The target is RNA polymerase subunit sigma-70 from Actinomycetota.

Target sequence: MDKLADIKELVERAKNYDAEAFGRIYDLYFDKIFNYAYYKVGNRHEAEDIAEQVFLKALEKISGFEWRGAPFSSWLFRIASNLVIDYYRAGKYEMVDIACEEHSLYDGGCGPEEFAIREHDRASLVSAIKTLTEEQQQVIIMRFISGMSNEEVAKAISKNVGAVKALQHRAISALGKTLGRE

Starting minibinder: EIEELFRKLENAKNGSEFMFYANLVVPEISRLRRKIKDKDDKEKKKKIRKFFRRFAKLFFEWKKKQ

This is the structural model for those sequences.
Amino acid sequence: MDKLADIKELVERAKNYDAEAFGRIYDLYFDKIFNYAYYKVGNRHEAEDIAEQVFLKALEKISGFEWRGAPFSSWLFRIASNLVIDYYRAGKYEMVDIACEEHSLYDGGCGPEEFAIREHDRASLVSAIKTLTEEQQQVIIMRFISGMSNEEVAKAISKNVGAVKALQHRAISALGKTLGRE
Amino acid sequence: EIEELFRKLENAKNGSEFMFYANLVVPEISRLRRKIKDKDDKEKKKKIRKFFRRFAKLFFEWKKKQ
């Protein structure tokens, strides 16, 4: 949509220390980053902490952001991916009760409708995604939970679009088997 | 508690002290997000966004001084 044009203006303002512009970026991306972290770690409180850390890191680094043909979302999700890796490296992973509090976290976070229609509950989907390879998890979560385009995902994981489509196809096939065997 | 952290950020004397308190603001915002009781999610998001915008302002003011 036209939000890409708006985000370019916001990013350029934030690179020049415009706090209101950065606040708008936070508003636009917090839920998407939170949902990414949630499906990667399976714990709401840890995902909230990771999401806030993503935006602190973005505050630190945004003045050095260069477009270089990559969308801003790709840069932001790369930060999120790195912080999730740090979370696991620190040994903080814990499969805590995922009977989530109220349903608020899916506002605008779902990707293409065909993926979202078959969603049963968050616990089942989190478990199924964990059975995928790391690259397949990245593609599924970024494409369908966080709503990124194939090009955005390609830049975020340093692959070409063809590789992203192939990973997506394999991931969807694997998820269909896992979720269909309920 | 978040107001005290904002005051510490405003009075920080060097980058290490600033980043120490900045890293405490992040989990504090997360705790406030969990504890805010409101009638709908919109009001909770609005309040949290206000805290983050204030934090971002302080952060950028510090960056300009460097």
């Amino acid at each position: 949509m036209d939000k890409l044009a708006d985000i370019k203006e916001l990013v350029e303002r934030a690179k020049n220390y415009d706090a209101e512009a950065f606040g708008r970026i936070y508003d636009l991306y917090f839920d998407k980053i939170f949902n990414y972290a949630y499906y990667k770690v399976g714990n709401r409180h840890e995902a909230e902490d990771i999401a806030e850390q993503v935006f602190l890191k973005a505050l630190e680094k945004i003045s050095g952001f260069e477009w270089r043909g990559a969308p801003f979302s790709s840069w932001l999700f790369r930060i999120a991916s790195n912080l999730v890796i740090d979370y696991y490296r620190a040994g903080k992973y814990e499969m805590v009760d995922i009977a989530c509090e109220e349903h608020s976290l899916y506002d605008g976070g779902c990707g293409p409708e065909e993926f979202a229609i078959r969603e049963h509950d968050r616990a089942s989907l989190v478990s199924a995604i964990k059975t995928l390879t790391e690259e397949q998890q990245q593609v599924i979560i970024m494409r369908f939970i966080s709503g990124m385009s194939n090009e955005e995902v390609a830049k975020a994981i340093s692959k070409n679009v063809g590789a992203v489509k192939a990973l997506q196809h394999r991931a969807i096939s694997a998820l269909g088997k896992t979720l269909g065997r309920e | 508690e978040i107001e005290e952290l904002f005051r510490k950020l405003e009075n920080a004397k060097n980058g290490s002290e600033f980043m120490f308190y900045a890293n405490l603001v992040v989990p504090e915002i997360s705790r406030l997000r969990r504890k805010i009781k409101d009638k709908d999610d919109k009001e909770k998001k609005k309040k949290i966004r206000k805290f983050f915008r204030r934090f971002a302002k302080l952060f950028f003011e510090w960056k300009k001084k460097q």

All structures, gains, losses and neutral effects described here are computed, not measured.

The first mutant makes two substitutions in binder helix 3, K57R and F59Y. K57 only grazes target A19, while F59 rests against target L56, L59 and E60. The binder bearing both is predicted to stick worse than the running best, here the starting design. Y59 loses target L56, and a few contacts disappear elsewhere. A hydroxyl may suit this leucine patch poorly, although K57R could contribute.

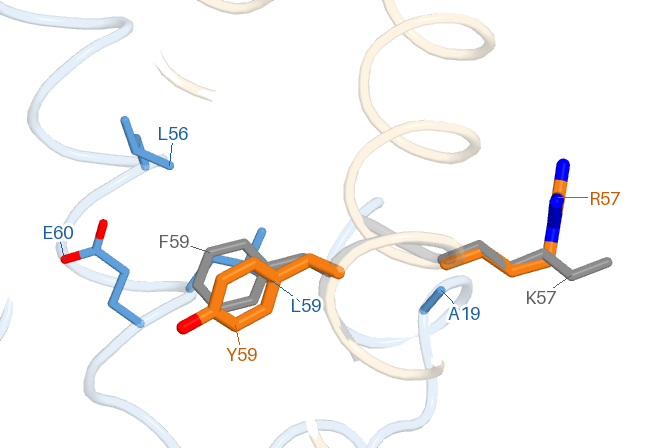
F59Y and K57R beside target A19, L56, L59 and E60, with old side chains gray, new ones orange and target residues blue. Dashes in these pictures mark polar contacts in a single prediction; only those that persist from model to model count as bonds in the text.

Next come R33N and F60L. R33, in helix 2, hydrogen-bonds to target Y26, lies against F30 and E48, and forms a salt bridge with E52. F60, in helix 3, nestles among target Y17, D18, A19, F22 and L59. If tested, this mutant is expected to come out far behind the running best. N33 merely brushes target F30, and L60 loses target D18 and F22. Both replacements probably lack the necessary reach.

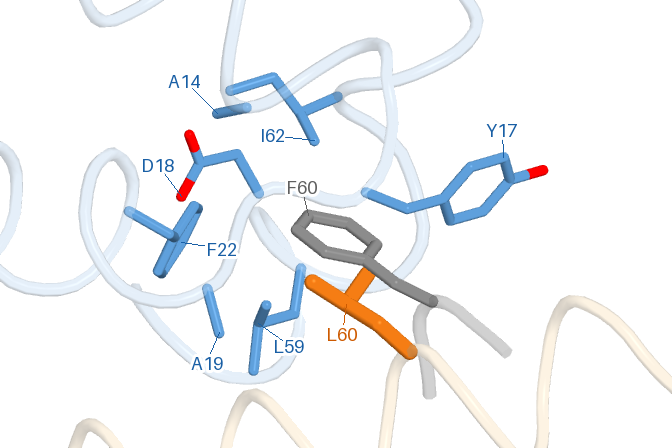
F60L among target Y17, D18, A19, F22 and L59.

F60L is now paired with I48R, at a helix 3 position that grazes target Y26. The predicted classification is strongly affinity-reducing. No reliable bound arrangement emerges. Loss of the F60 ring is a plausible cause, though the added charge may also matter.

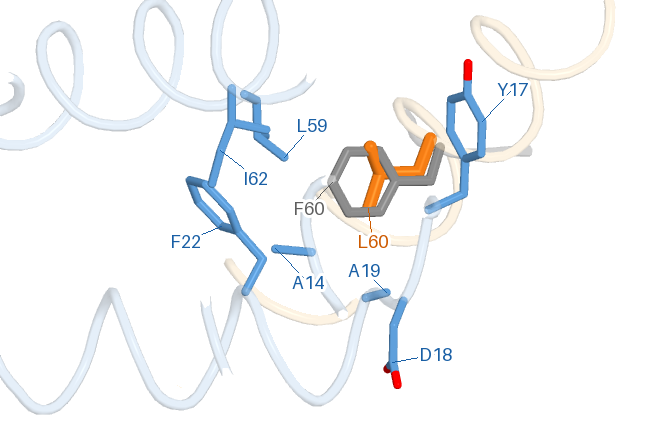
F60L with target Y17, A19, F22, L59 and I62.

Another mutant combines R34Y, D41T and F59L. R34, in helix 2, touches target H45 and forms salt bridges with E48 and D49. Binder loop residue D41 has no steady partner, and F59 covers target L56, L59 and E60. This binder is predicted to stick far worse than the running best. Its placement is uncertain, but losing either a charge beside acidic residues or a ring over leucines could be costly.

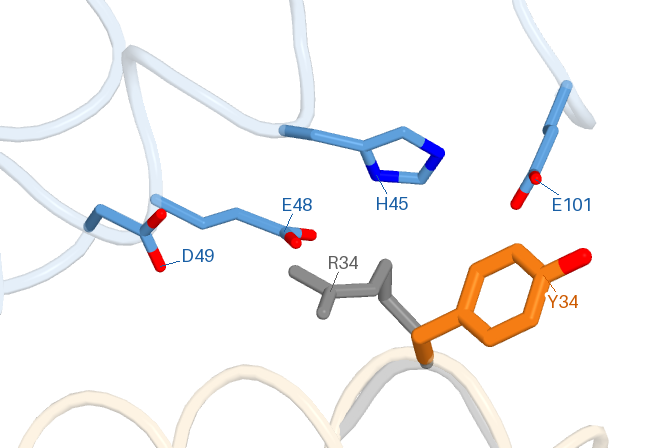
R34Y, laid onto the earlier design's pose, near target H45, E48 and D49.

D41S and F60R change the same free loop position and the phenylalanine lodged between target Y17, F22 and L59. In a test, the pair is expected to trail the running best by a wide margin. The complex cannot be modelled with confidence, perhaps because a largely nonpolar pocket offers little compensation for burying arginine's charge.

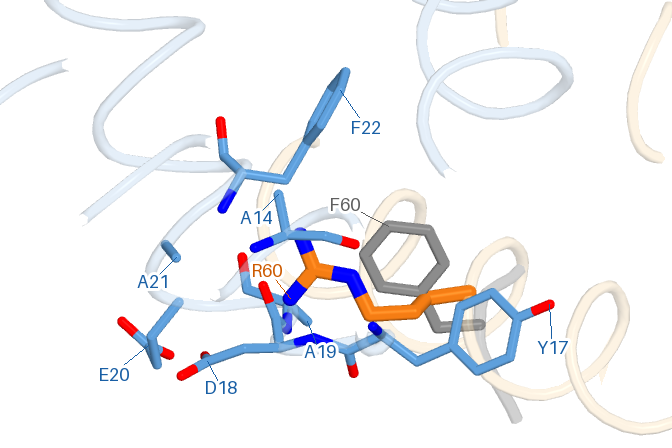
F60R, overlaid on the earlier design's pose, near target Y17, D18, A19 and F22.

Consider S30Y, A56Y and K64W together. S30, in helix 2, hydrogen-bonds to target D49; in helix 3, A56 touches target L59 and K64 touches target Y17. The mutant is computed to be strongly affinity-reducing, with no dependable binding geometry. Large rings in place of serine and alanine may crowd the helices apart, but no substitution can be singled out.

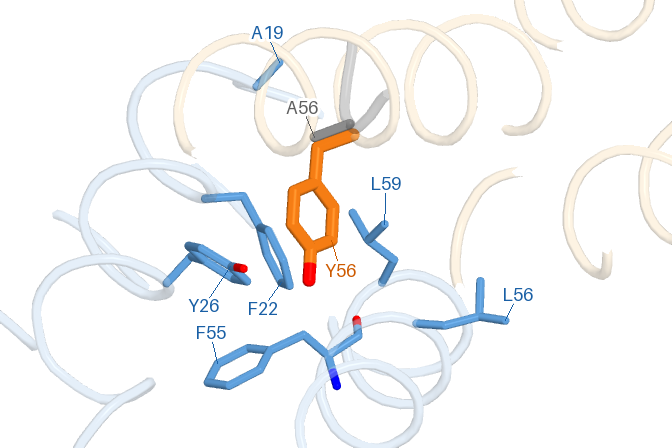
A56Y, placed on the earlier design's pose, among target A19, F22, Y26, F55 and L59.

I29L alters a helix 2 residue lying against target E52, and I36M a loop residue with no steady target contact. The binder bearing them is predicted to stick better than the running best, and both are carried forward. L29 still meets target E52, and M36 remains uninvolved. Binder R53 no longer sits near the like charge of target R24, while binder R34 loses its salt bridge to target E48. These mixed shifts do not clearly explain the gain.

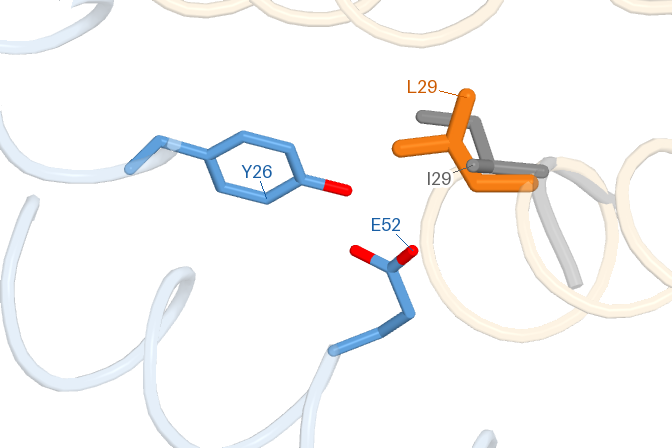
I29L beside target Y26 and E52.

The next substitutions are K39P, in a loop without steady target contact, and R49Q, in helix 3. In the running best, R49 only brushes target D27. This mutant is expected to come out ahead, so both substitutions are kept. Q49 settles against target Y26 and D27 and hydrogen-bonds to D27. The shorter amide may fit here better than arginine, although P39 could help by stiffening its loop.

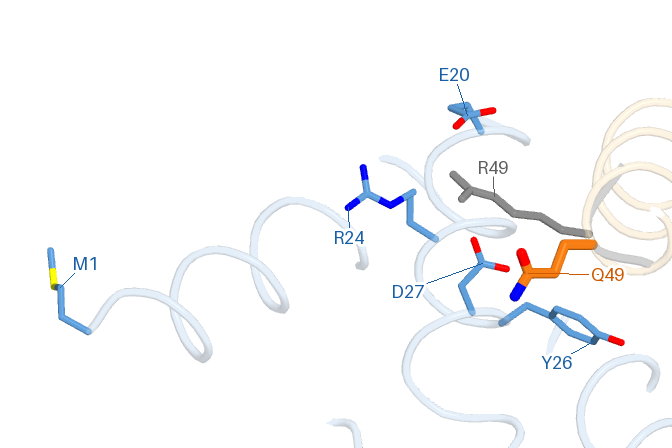
R49Q near target E20, R24, Y26 and D27.

V26A and S30A trim two helix 2 residues. V26 contacts target E52, Q53 and L56, and S30 hydrogen-bonds to target D49. The predicted classification is affinity-neutral, and the running best stands. A26 loses target L56, while A30 trades the hydrogen bond for packing against target E48 and D49. The losses and gains may roughly cancel.

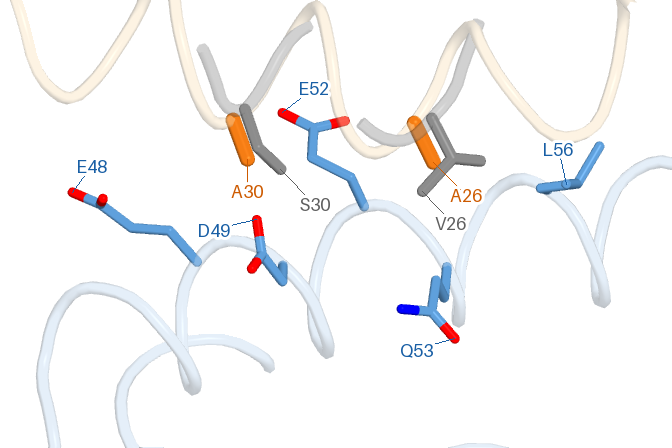
V26A and S30A opposite target E48, D49, E52, Q53 and L56.

Back in helix 3, I48F accompanies F60H. I48 skims target Y26, and F60 fills its pocket, where it now also reaches target I62. The resulting binder is predicted to stick far worse than the running best, and it cannot be placed reliably. Histidine is aromatic but smaller and more polar. Leucine, arginine and histidine at binder position 60 all accompany large losses, suggesting a need for phenylalanine, though none is tried alone.

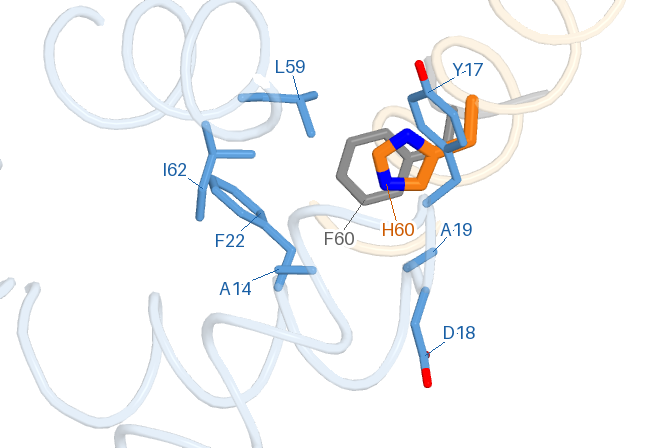
F60H among target Y17, A19, F22, L59 and I62.

V26A is then combined with K63L. V26 lies against target E52, Q53 and L56, while K63, in helix 3, touches target Y17 and hydrogen-bonds to the backbone of target E60. If tested, the mutant is expected to finish about level with the running best, and it is not adopted. A26 again loses target L56, and L63 keeps target Y17 without the hydrogen bond. Neither lost interaction appears essential.

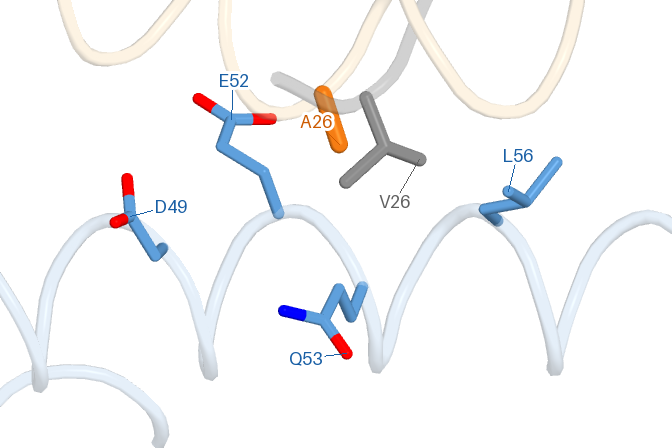
V26A beside target D49, E52, Q53 and L56.

Now F20H joins V26A and S30A in helix 2. F20 has no steady target contact, V26 meets target E52, Q53 and L56, and S30 bonds to target D49. The predicted classification is affinity-enhancing, and all three enter the running best. A26 retains target L56 this time, A30 lies against target E48 and D49, and binder K63 loses its backbone hydrogen bond. Since the alanine pair alone is neutral, F20H appears to make the difference in this setting. H20 has no steady target contact either, so its effect is presumably indirect.

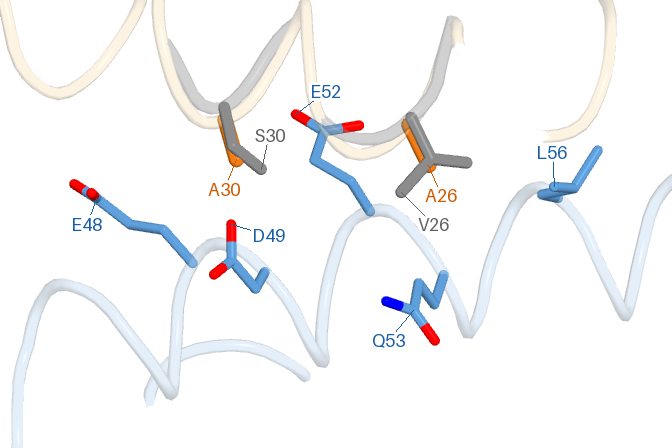
V26A and S30A with target E48, D49, E52, Q53 and L56.

L29I restores the original residue facing target E52, and K63W replaces the lysine against target Y17. The binder bearing both is predicted to stick worse than the running best. Each new residue keeps its partner, but binder A26 loses target Q53 and binder Q49 loses target Y26. The beta-branched isoleucine may suit the helix less well, consistent with the earlier gain involving I29L, or the bulky tryptophan may shift the fit.

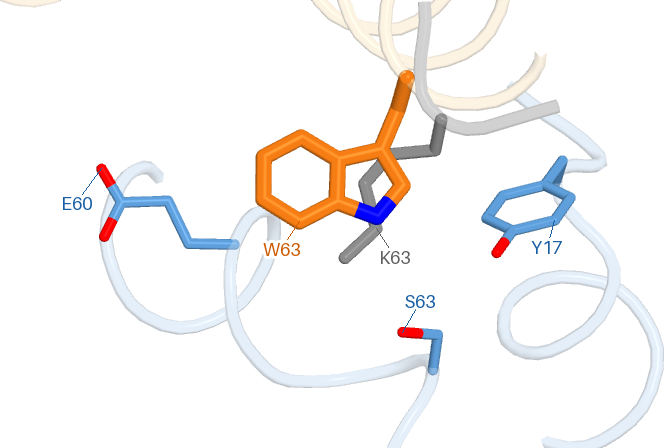
K63W near target Y17, E60 and S63.

A22S, D38G and K57Q lie at the margins. A22, in helix 2, grazes target L56, loop residue D38 has no steady partner, and K57 brushes target A19. The mutant is expected to come out roughly even with the running best, which stays. Q57 rests more fully on target A19, while contacts at the other two positions are unchanged. The added packing seems to be worth little.

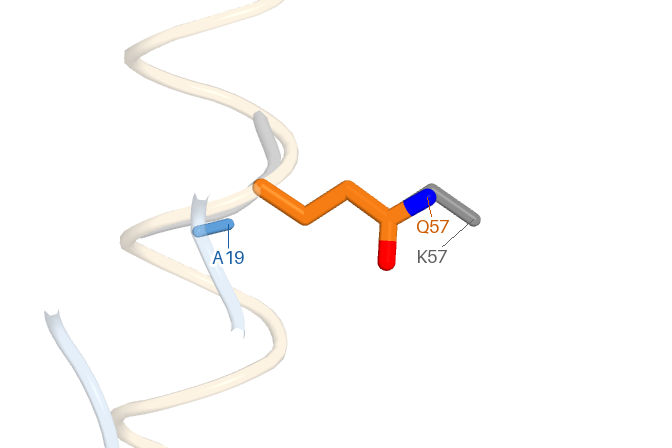
K57Q beside target A19.

The loop substitution D38G is also tried with N23K, at a helix 2 position that lightly touches target L56 and E60. This mutant is computed to be affinity-neutral and is set aside. K23 only skims target L56 and forms no salt bridge with target E60, which may be why its charge brings no evident benefit.

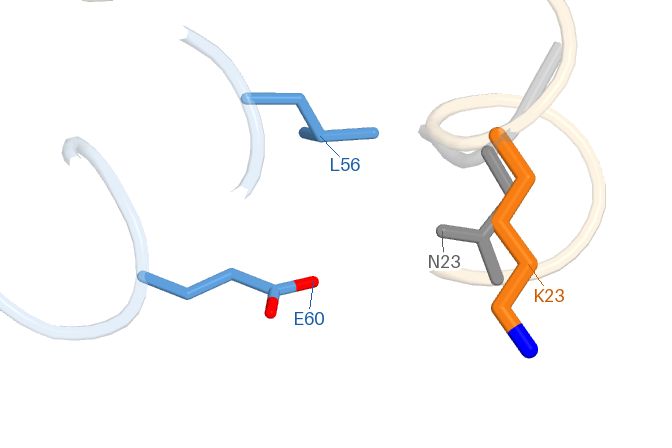
N23K near target L56 and E60.

D40G changes a loop residue that grazes target L105, D107, G108 and C110, and K45L a helix 3 residue resting on target Y106. This binder is predicted to stick about as well as the running best, and neither substitution is kept. Neither new residue holds a steady contact. Binder K63 regains its backbone hydrogen bond, while binder R33 and Q49 lose some packing. Contact with this target loop appears dispensable.

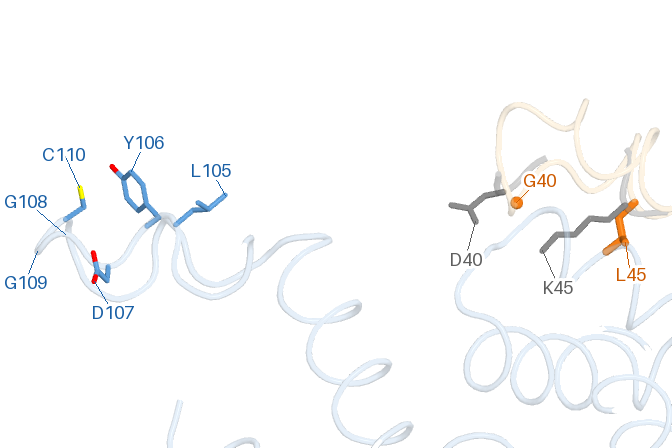
D40G and K45L beside target residues L105 through C110.

The best design overall carries F20H, V26A, I29L, S30A, I36M, K39P and R49Q. It is predicted to bind far better than the start, with a confidently modelled interface.

Final minibinder: EIEELFRKLENAKNGSEFMHYANLVAPELARLRRKMKDPDDKEKKKKIQKFFRRFAKLFFEWKKKQ

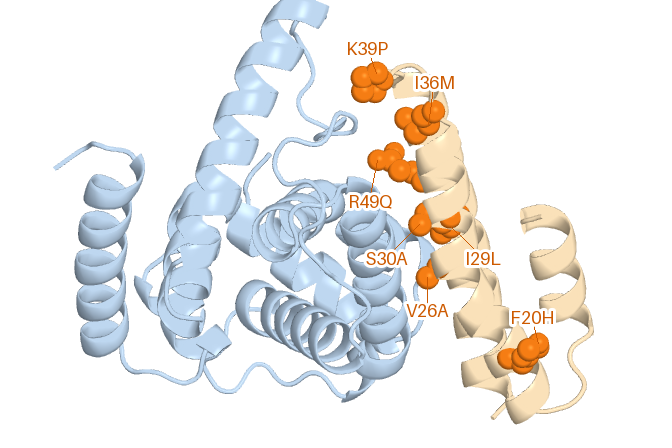
The whole final complex, with the target pale blue, the binder pale orange and side chains that differ from the start as orange spheres.

The predictions favor a binder with a nonpolar core on helix 3. Binder F60 occupies the pocket formed by target Y17, D18, A19, F22, L59 and I62. Binder F52 meets target F22, Y26 and F55, while binder F55, F59 and the small A56 cover the area around target L56 and L59. Polar side chains border this core: binder R33 engages target Y26 and E52, R34 pairs with target D49, Q49 hydrogen-bonds to target D27, and R53 pairs with target E20 and D27. The roles of binder F52, F55 and R53 rest on modelled contacts alone, since they are never substituted.

On helix 2, the predictions favor leucine at 29 and accept alanine at 26 and 30, with a gain when histidine at 20 accompanies them. They argue most consistently against replacing binder F60. With less certainty, because the substitutions come in groups, they also discourage replacing binder R33, R34 or F59, or putting large rings at binder positions 30 and 56.